Replacements in an antibody Fv modelled against bacterial 50S ribosomal protein L15

Target sequence, from ribosomal protein L15: MPKRGFTNINRKEYAVVNLDALNRFEDGTEVTPELLIETGVVSNEKAGVKVLAKGKVEKKLTVKAHKFSSAAKEAIEAAGGQTEVI

Starting Fv sequences: VH: EVQLVQSGAEVKKPGSSVKVSCKASGYTVSKAYISWVRQAPGQGLEWMGEISLKYGKPYYAQKFQGRVTITADESTSTAYMELSSLRSEDTAVYYCARFHRKLRVIFYWGQGTLVTVSS VL: NFMLTQPHSVSESPGKTVTISCTRSSGSIDDNDVQWYQQRPGSAPTTVIYRNSNRFSGVPDRFSGSIDSSSNSASLTISGLKTEDEADYYCQSSDSSLDVEVFGGGTKLTVL

The two are predicted to dock like this:
Amino acid sequence: MPKRGFTNINRKEYAVVNLDALNRFEDGTEVTPELLIETGVVSNEKAGVKVLAKGKVEKKLTVKAHKFSSAAKEAIEAAGGQTEVI
Amino acid sequence: EVQLVQSGAEVKKPGSSVKVSCKASGYTVSKAYISWVRQAPGQGLEWMGEISLKYGKPYYAQKFQGRVTITADESTSTAYMELSSLRSEDTAVYYCARFHRKLRVIFYWGQGTLVTVSS
Amino acid sequence: NFMLTQPHSVSESPGKTVTISCTRSSGSIDDNDVQWYQQRPGSAPTTVIYRNSNRFSGVPDRFSGSIDSSSNSASLTISGLKTEDEADYYCQSSDSSLDVEVFGGGTKLTVL
């Protein structure tokens, strides 16, 4: 039986947060990975938190995350909020 | 905003008891766990125990078993730590901290309460 | 339960890198996550690293945490040292079989 090399490619996975999830926070809230964990929006932070543009955000929030899609960043800022990559 | 506000400093005599309060606020506070950690002057951090604000089930460090009582009042989101039979060695700053039970991490600390035990 | 051992003190010059070790006495460092807390004189501790390597929000990226399974230890590394980094640093882990938290003895960092 021939032995073949085995390549195990492990890729970083981000904990995904969609814009819809952010509406549970009040205007002016600073949303951080720790707050997302504390409130149960994120159960496992994995390699970090990535915000994606699924749904809408209608709250003015300061959102700190490890990654944002360009659409998510634009949506948060269009709602009057701010984004910060940490 | 997650906050933990503790009761003020106390001066106690040996053999008495002290009860320190820790009022928690912020998102999901009703489900929060509160840990108690003390620090004697010039010394390190020492875990004392923890409690669920919702379920009221305390966990204690073996060193303090029998002398410490940790309780919770869910309606006021307040945890209490009572240490009895005080000795001079119990002089310390007593911290509460908001503990994430599933991940077993502390994200937020109270300001600390100095308890001085002297005759 | 196990102990977490830290050096009593470390020192290094501004701009340099320091590593603070945290060695677990029994069982595996991999069994439970390691946290790191910073305590400046006269202040409450603040969380700087949680779950081995995650920086708490607002902590500079020059702070990093790592695990070394072969030495059964965790490390806090601070690069580009600044005088404001002068503080006591504590590691912490859990013994989840006993539902207890374990703190290291603490390390005083001096920035010379």
């Amino acid at each position: 039986m021939p032995k073949r090399g085995f390549t195990n490619i492990n890729r970083k996975e981000y904990a995904v947060v969609n814009l819809d999830a952010l509406n549970r926070f009040e205007d002016g809230t600073e949303v951080t990975p720790e707050l997302l964990i504390e409130t149960g929006v994120v159960s496992n932070e994995k390699a970090g938190v990535k915000v994606l543009a699924k749904g809408k955000v209608e709250k003015k929030l300061t959102v700190k995350a490890h990654k944002f899609s360009s659409a998510a960043k634009e949506a948060i800022e269009a709602a009057g909020g701010q984004t910060e990559v940490i | 905003e997650v906050q933990l506000v503790q009761s003020g400093a106390e001066v106690k005599k040996p053999g008495s008891s002290v009860k320190v309060s820790c009022k928690a606020s912020g998102y999901t506070v009703s489900k929060a766990y509160i840990s108690w950690v003390r620090q004697a002057p010039g010394q390190g951090l020492e875990w004392m125990g923890e409690i669920s604000l919702k379920y009221g089930k305390p966990y204690y460090a073996q060193k303090f078993q029998g002398r410490v009582t940790i309780t919770a009042d869910e309606s006021t989101s307040t945890a209490y730590m009572e240490l009895s039979s005080l000795r001079s060695e119990d002089t310390a700053v007593y911290y509460c901290a908001r503990f994430h039970r599933k991940l077993r991490v502390i994200f937020y600390w109270g300001q600390g309460t100095l308890v001085t035990v002297s005759s | 339960n196990f102990m977490l051992t830290q050096p009593h003190s470390v020192s290094e010059s501004p701009g340099k890198t320091v590593t603070i070790s945290c060695t677990r006495s029994s069982g595996s460092i991999d069994d439970n996550d390691v946290q790191w807390y910073q305590q400046r004189p006269g202040s409450a501790p603040t969380t700087v690293i949680y779950r081995n390597s995650n920086r708490f929000s607002g902590v500079p990226d020059r702070f990093s945490g790592s695990i070394d399974s072969s030495s059964n230890s965790a490390s806090l590394t601070i690069s580009g040292l600044k005088t404001e980094d002068e503080a006591d640093y504590y590691c912490q882990s859990s013994d989840s079989s006993l539902d207890v938290e374990v703190f290291g003895g603490g390390t005083k960092l001096t920035v010379l």

The site centred on a target helix bearing Glu34, Leu35, Ile37, Glu38 and Thr39, together with Phe25, Glu26 and Thr29 in the preceding loop. In the starting complex, the light chain gathered around target Glu34, while the heavy chain reached along the helix and onto the loop. Residues are numbered sequentially along each chain, not by an antibody scheme.

All structures and binding outcomes here were predicted in silico, and none was measured. Each step was compared with the reference, meaning the best design up to that point.

Step 1. The variant with light-chain serine 57 changed to arginine was compared with the starting design, and its predicted binding was far worse. Ser57, in CDR-L2, had hydrogen bonded to target Glu34 through both its backbone and its side chain. The variant could not be placed reliably on the target. Although arginine complements glutamate in charge, its bulk may have been incompatible with this close approach. Serine was retained.

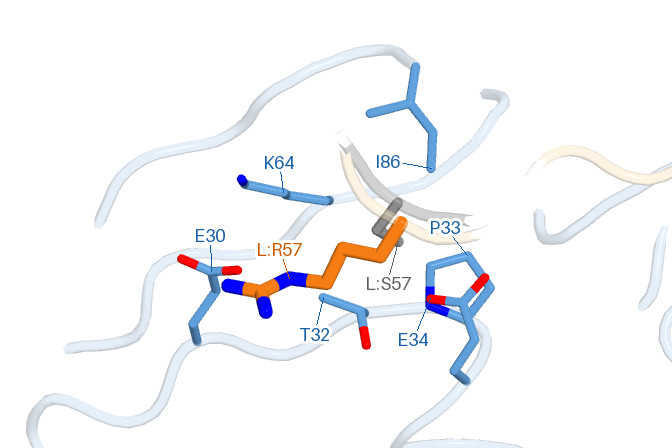
Light-chain serine 57 (gray) to arginine (orange), laid onto the earlier design's pose, with target residues including Thr32, Glu34, Lys64 and Ile86 in blue. Here and below, any dashes link polar atoms that lie close in one sampled model; some don't hold up in repeat predictions, and the text doesn't count them.

Step 2. When light-chain serine 53 was changed to isoleucine, the complex was predicted to be tighter. This CDR-L2 serine had made no persistent contact, whereas isoleucine rested against target Thr7, suggesting that a larger nonpolar side chain could reach additional surface. Elsewhere, heavy-chain Leu103 met target Asn44, and heavy-chain Tyr108 gained a contact with target Glu38 as heavy-chain His100 lost one. The benefit may therefore have been partly indirect. This variant became the reference.

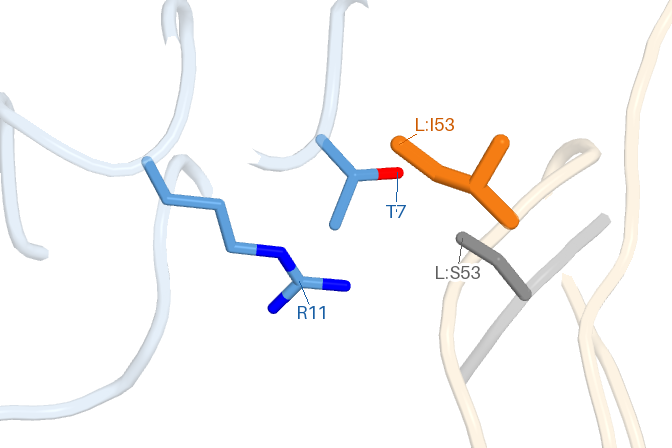
Light-chain serine 53 to isoleucine, with target Thr7 and Arg11.

Step 3. The variant combining heavy-chain arginine 98 to glutamate with light-chain arginine 51 to tyrosine looked, in the model, like a far worse binder than the reference. Heavy-chain Arg98, in CDR-H3, had formed a salt bridge with target Glu38, and light-chain Arg51, in CDR-L2, another with target Glu45. No dependable complex emerged. Removing both positive charges and placing an acid near Glu38 probably spoiled the charge match, although the two effects could not be separated. Neither replacement was kept.

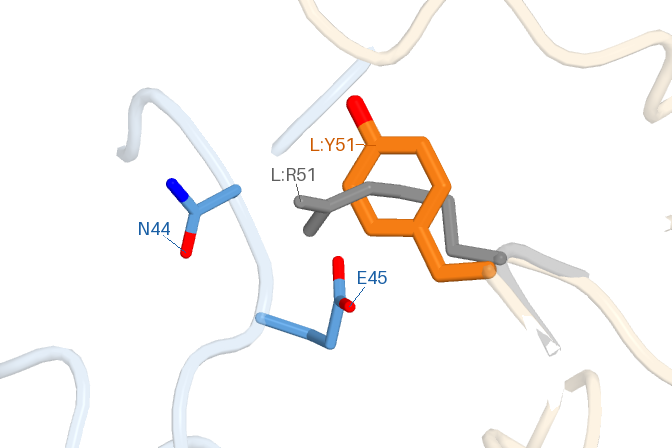
Light-chain arginine 51 to tyrosine, laid onto the earlier design's pose, with target Asn44 and Glu45.

Step 4. Changing heavy-chain threonine 28 to alanine and light-chain asparagine 54 to arginine gave tighter predicted binding. In CDR-H1, alanine preserved the contact with target Thr39 but gave up threonine's hydrogen bond to the backbone of target Glu38. In CDR-L2, Asn54 had touched and hydrogen bonded to target Glu45 alone. Arginine lay against target Glu45 and His66, and hydrogen bonded to His66 and the backbone of Lys46 and Ala47. Its reach and multiple donors offered a plausible explanation, but neither replacement was tested alone. Both entered the reference.

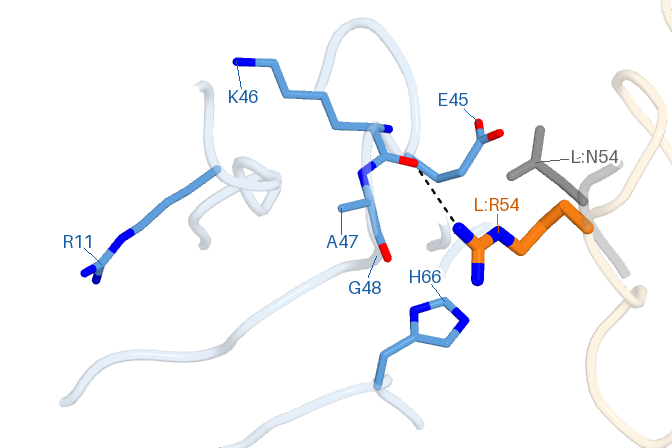
Light-chain asparagine 54 to arginine, with target residues including Glu45, Lys46, Ala47 and His66.

Step 5. With heavy-chain arginine 98 changed to tyrosine, interaction with the target was predicted to be strongly disfavoured. Arginine had both packed against target Glu38 and paired with its charge, and the variant had no well-defined binding position. Tyrosine offers bulk and a hydroxyl but no positive charge, so this single replacement suggested that the salt bridge was important. Arginine was retained.

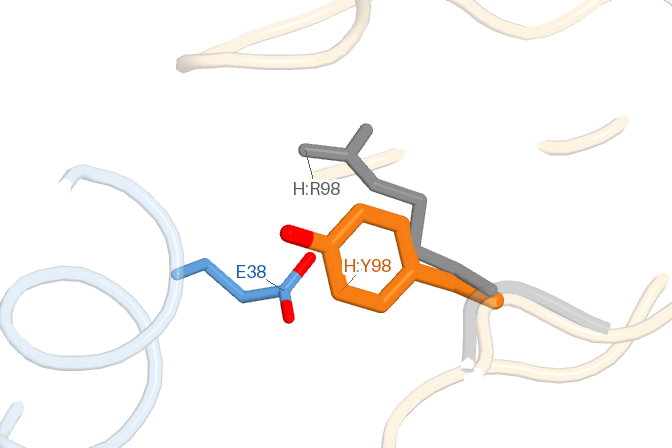
Heavy-chain arginine 98 to tyrosine, laid onto the earlier design's pose, with target Glu38.

Step 6. The computed verdict on heavy-chain alanine 28 to glutamine together with heavy-chain phenylalanine 107 to arginine was greatly reduced binding. Ala28 had touched target Thr39, while Phe107, in CDR-H3, had lain across target Glu34, Ile37 and Glu38. The new contacts could not be assigned with confidence. Despite the nearby acids, arginine may have been a poor substitute for a ring covering nonpolar Ile37, though the glutamine could also have contributed. Both replacements were discarded.

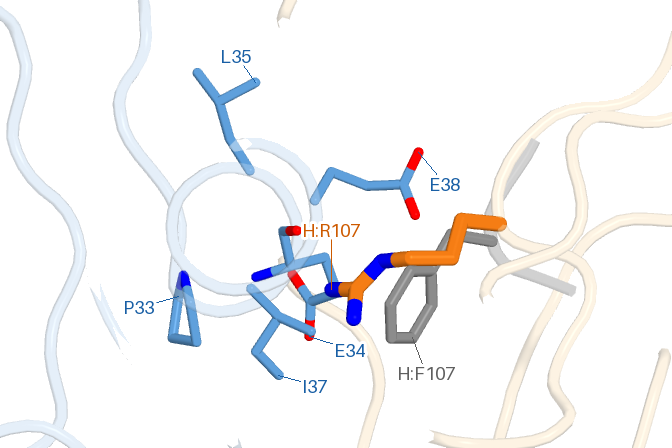
Heavy-chain phenylalanine 107 to arginine, laid onto the earlier design's pose, with target residues including Glu34, Ile37 and Glu38.

Step 7. Heavy-chain arginine 98 to tyrosine and light-chain phenylalanine 56 to tyrosine were assessed together, and predicted binding was far worse than for the reference. Arg98 had paired with target Glu38, and Phe56, in CDR-L2, had rested on target Glu34. The variant's placement was uncertain. Because the heavy-chain replacement alone had caused a large loss in step 5, little could be learned about the added light-chain hydroxyl. The reference was unchanged.

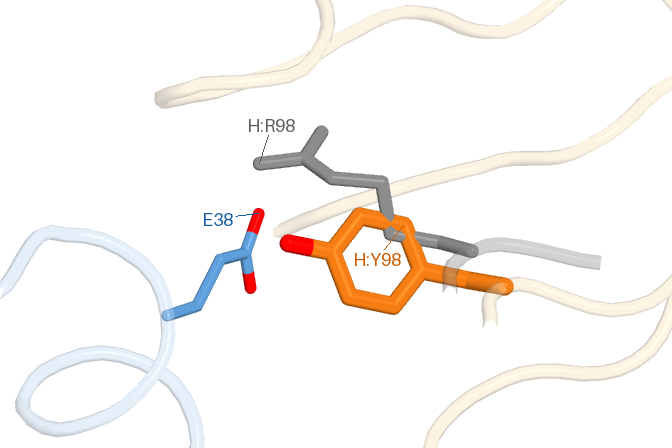
Heavy-chain arginine 98 to tyrosine, with target Glu38.

Step 8. When light-chain serine 57 to arginine was introduced again, now in the updated reference, the modelled complex was far weaker. Serine here touched target Thr32 as well as hydrogen bonding to target Glu34. As in step 1, arginine yielded no reliable arrangement, so the intervening replacements had apparently not made this position more tolerant of it. Serine stayed.

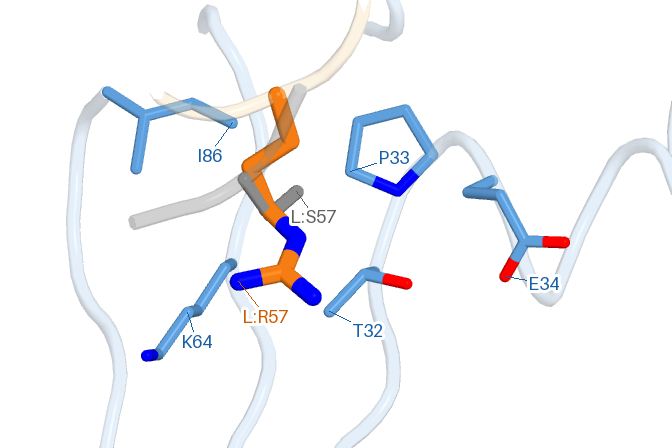
Light-chain serine 57 to arginine, with target Thr32, Pro33, Glu34, Lys64 and Ile86.

Step 9. The variant carrying heavy-chain tyrosine 27 to histidine and light-chain tyrosine 50 to leucine looked like a far poorer binder in the prediction. Tyr27, in CDR-H1, had packed against target Phe25, Thr29, Leu35 and Thr39, with hydrogen bonds to Thr29 and the Glu26 backbone. Tyr50, a framework residue, had touched and hydrogen bonded to target Glu34. No trustworthy complex was obtained. Histidine has less reach than tyrosine and the leucine side chain cannot hydrogen bond, so either could have contributed. Neither was kept.

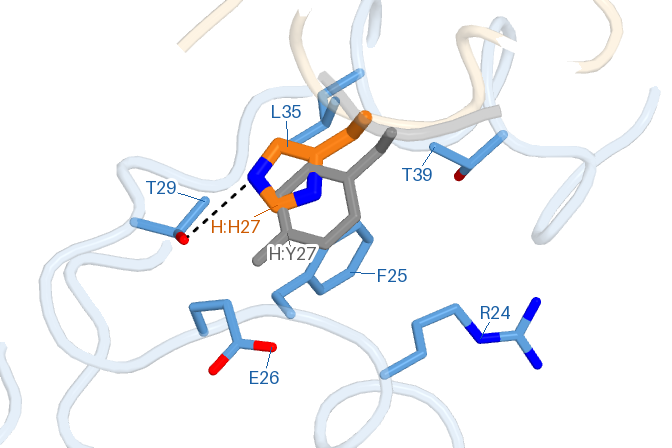
Heavy-chain tyrosine 27 to histidine, with target residues including Phe25, Glu26, Thr29, Leu35 and Thr39.

Step 10. Changing heavy-chain tyrosine 27 to proline gave looser predicted binding. Proline still touched target Phe25 and Leu35, but lost the packing on target Thr29 and Thr39 and the hydrogen bonds to the loop. Heavy-chain Tyr108 also parted from target Glu38. A small nonpolar ring thus appeared to do only part of tyrosine's work, and tyrosine was retained.

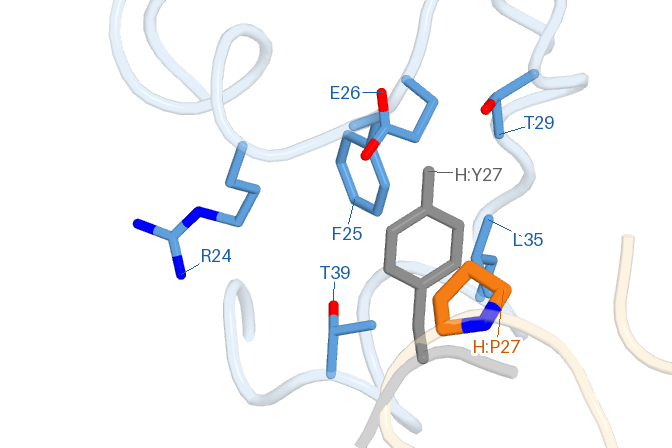
Heavy-chain tyrosine 27 to proline, with target residues including Phe25, Glu26, Thr29, Leu35 and Thr39.

Step 11. With light-chain tyrosine 50 changed to arginine, the predicted interaction was essentially unaffected. Arginine kept the packing on target Glu34 and exchanged tyrosine's hydrogen bond for salt bridges to target Glu34 and Glu45. Neighbouring light-chain Arg51, however, no longer packed against Glu45. The gains and losses may have roughly cancelled, and the reference kept its tyrosine.

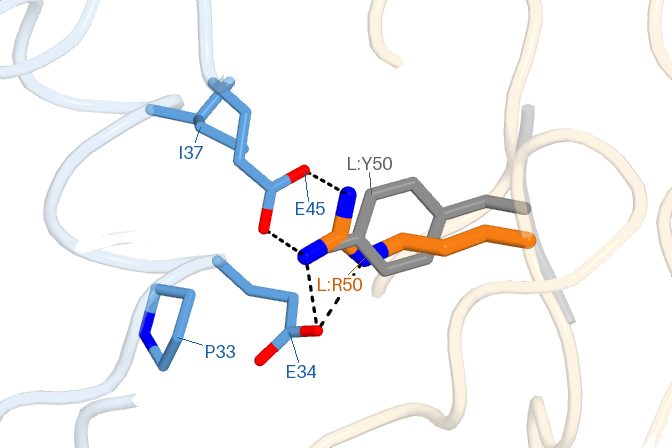
Light-chain tyrosine 50 to arginine, with target Pro33, Glu34, Ile37 and Glu45.

Step 12. The verdict on light-chain arginine 55 to glycine was a large reduction in predicted binding. Both residues only grazed target Glu34, and although heavy-chain Tyr108 lost its contact with target Glu38, the contacts did not explain so large an effect. Glycine may have loosened CDR-L2, or the lost charge may have mattered near an acidic surface. Arginine was retained.

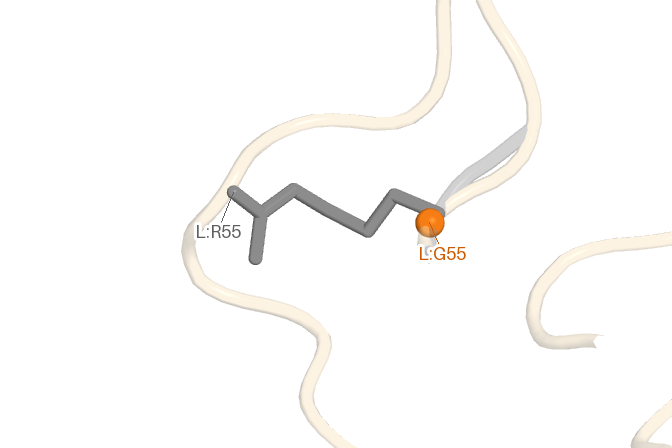
Light-chain arginine 55 to glycine, with no target residue close enough to be drawn.

Step 13. Light-chain phenylalanine 56 to glutamate was assessed against the reference, and its computed binding was far worse. The ring had lain against target Glu34, and the variant could not be positioned with any certainty. The replacement removed a broad packing surface and probably brought like charges together. It was not carried forward.

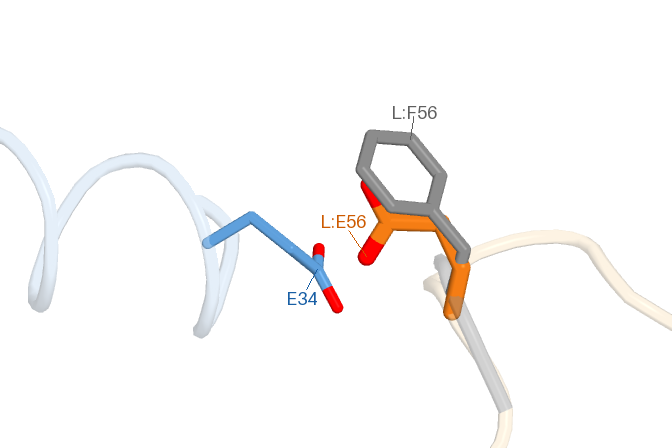
Light-chain phenylalanine 56 to glutamate, laid onto the earlier design's pose, with target Glu34.

Step 14. When light-chain phenylalanine 56 was changed to proline, the complex was predicted to be far weaker. The ring that had covered target Glu34 was again removed, and again no credible arrangement emerged. Since proline is uncharged, repulsion could not account for both this result and that of step 13. Lost aromatic packing was a plausible common cause, perhaps compounded here by backbone strain. Phenylalanine stayed.

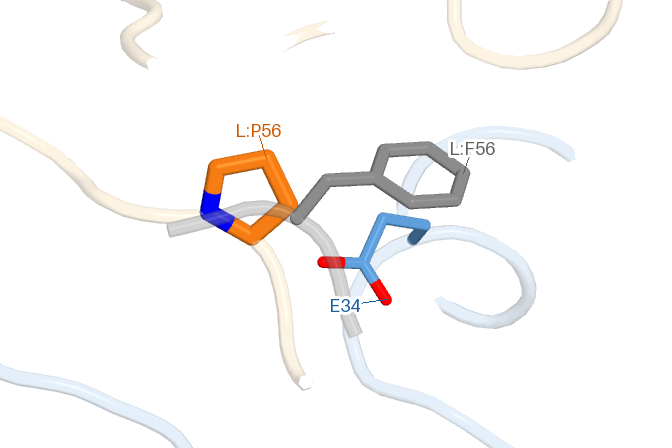
Light-chain phenylalanine 56 to proline, with target Glu34.

Step 15. Changing heavy-chain leucine 103 to asparagine led to looser modelled binding. This CDR-H3 leucine had packed against target Asn44, whereas asparagine hydrogen bonded to the backbone of target Ser43. Heavy-chain His100 also gained a hydrogen bond to the target Ile37 backbone, and light-chain Ile53 recovered a contact with target Thr7 that had lapsed in the reference. These additions apparently did not repay the lost packing, perhaps because polar groups must shed water to pair. Leucine was retained.

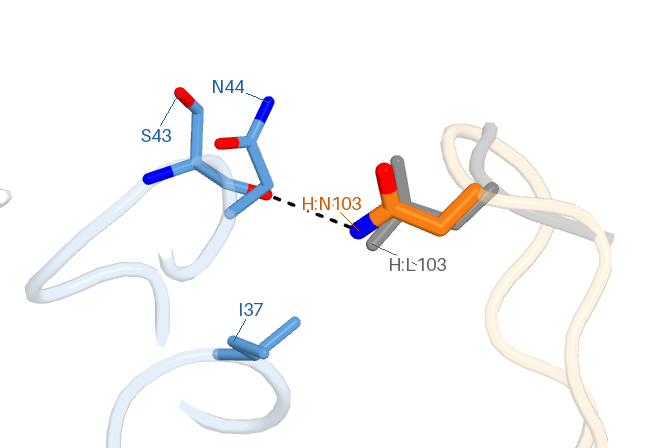
Heavy-chain leucine 103 to asparagine, with target Ile37, Ser43 and Asn44.

Step 16. With light-chain serine 57 changed to threonine, interaction with the target was predicted to be favoured. Threonine preserved serine's contact with target Thr32 and its backbone and side-chain hydrogen bonds to target Glu34, and added packing against target Lys64 and Ile86. The extra methyl group seemed to fill a modest space while the hydroxyl stayed engaged, which arginine could not have achieved. This variant became the reference.

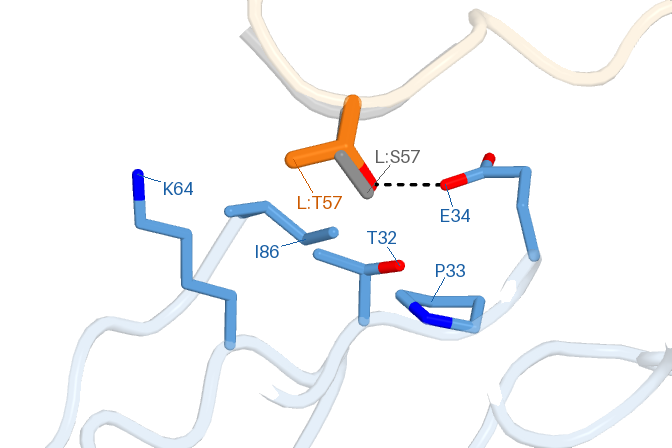
Light-chain serine 57 to threonine, with target Thr32, Pro33, Glu34, Lys64 and Ile86.

Step 17. The verdict on light-chain tyrosine 50 to asparagine was greatly reduced predicted binding. Asparagine scarcely reached target Glu34, which tyrosine had both touched and hydrogen bonded. Heavy-chain Tyr27 lost its packing on target Thr29, and heavy-chain Leu103 and light-chain Arg51 lost theirs on target Asn44. A new hydrogen bond from Arg51 to Asn44 and packing of light-chain Arg54 on target Ala47 did not compensate. Together with step 11, this suggested that the position needed a donor long enough to reach Glu34. Tyrosine was retained.

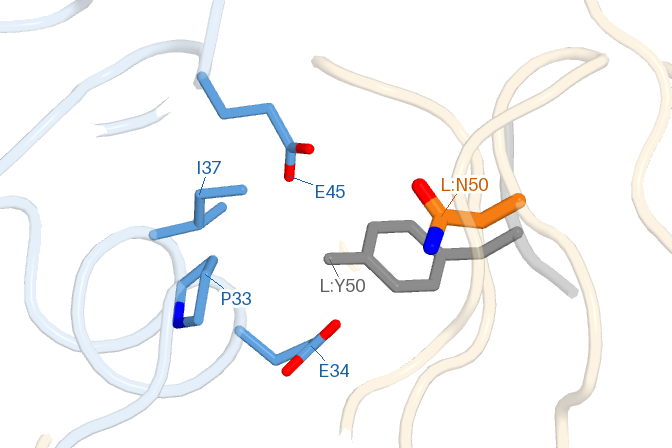
Light-chain tyrosine 50 to asparagine, with target Pro33, Glu34, Ile37 and Glu45.

The best design overall was that of step 16. It carried heavy-chain threonine 28 to alanine and three light-chain replacements: serine 53 to isoleucine, asparagine 54 to arginine and serine 57 to threonine. Its interface was modelled with confidence, and it was predicted to bind far better than the starting design.

Final Fv sequences: VH: EVQLVQSGAEVKKPGSSVKVSCKASGYAVSKAYISWVRQAPGQGLEWMGEISLKYGKPYYAQKFQGRVTITADESTSTAYMELSSLRSEDTAVYYCARFHRKLRVIFYWGQGTLVTVSS VL: NFMLTQPHSVSESPGKTVTISCTRSSGSIDDNDVQWYQQRPGSAPTTVIYRNIRRFTGVPDRFSGSIDSSSNSASLTISGLKTEDEADYYCQSSDSSLDVEVFGGGTKLTVL

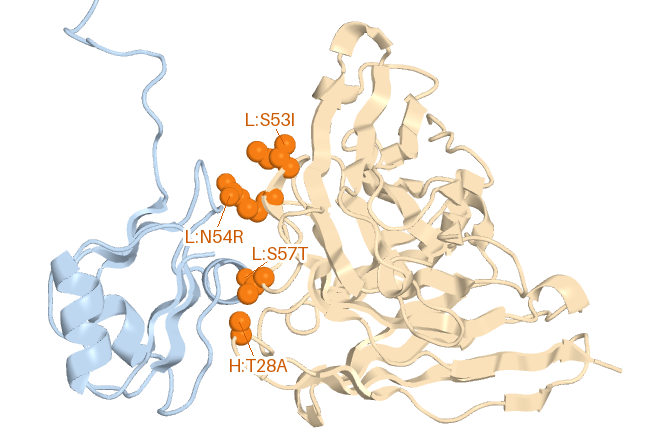
The whole final complex, with the target in pale blue, the binder in pale orange and side chains that differ from the start as orange spheres.

Overall, the predictions favoured a binder that met target Glu34, Glu38 and Glu45 with positive charges or hydrogen-bond donors, supported by close packing. On the heavy chain, this meant arginine at 98 for target Glu38, tyrosine at 27 to span the loop and helix, leucine at 103 against target Asn44 and, less certainly, phenylalanine at 107 over target Ile37. On the light chain, target Glu34 was best served by a long donor at 50 (tyrosine or arginine), an aromatic ring at 56 and a small hydroxyl residue at 57, preferably threonine. Light-chain Ile53 and Arg55 were also preferred, although neither had a firm target contact in the final model. Light-chain Arg51 and Arg54 suited the target loop around Glu45, but their support, like that for heavy-chain Ala28, came only from paired replacements.

The predictions disfavoured removing the positive charge at heavy-chain 98, and placing proline at heavy-chain 27 or asparagine at heavy-chain 103. On the light chain, they argued against a short side chain at 50, glycine at 55, an acid or proline at 56 and bulky arginine at 57. Extra salt bridges or hydrogen bonds did not by themselves ensure better predicted binding where existing packing was lost.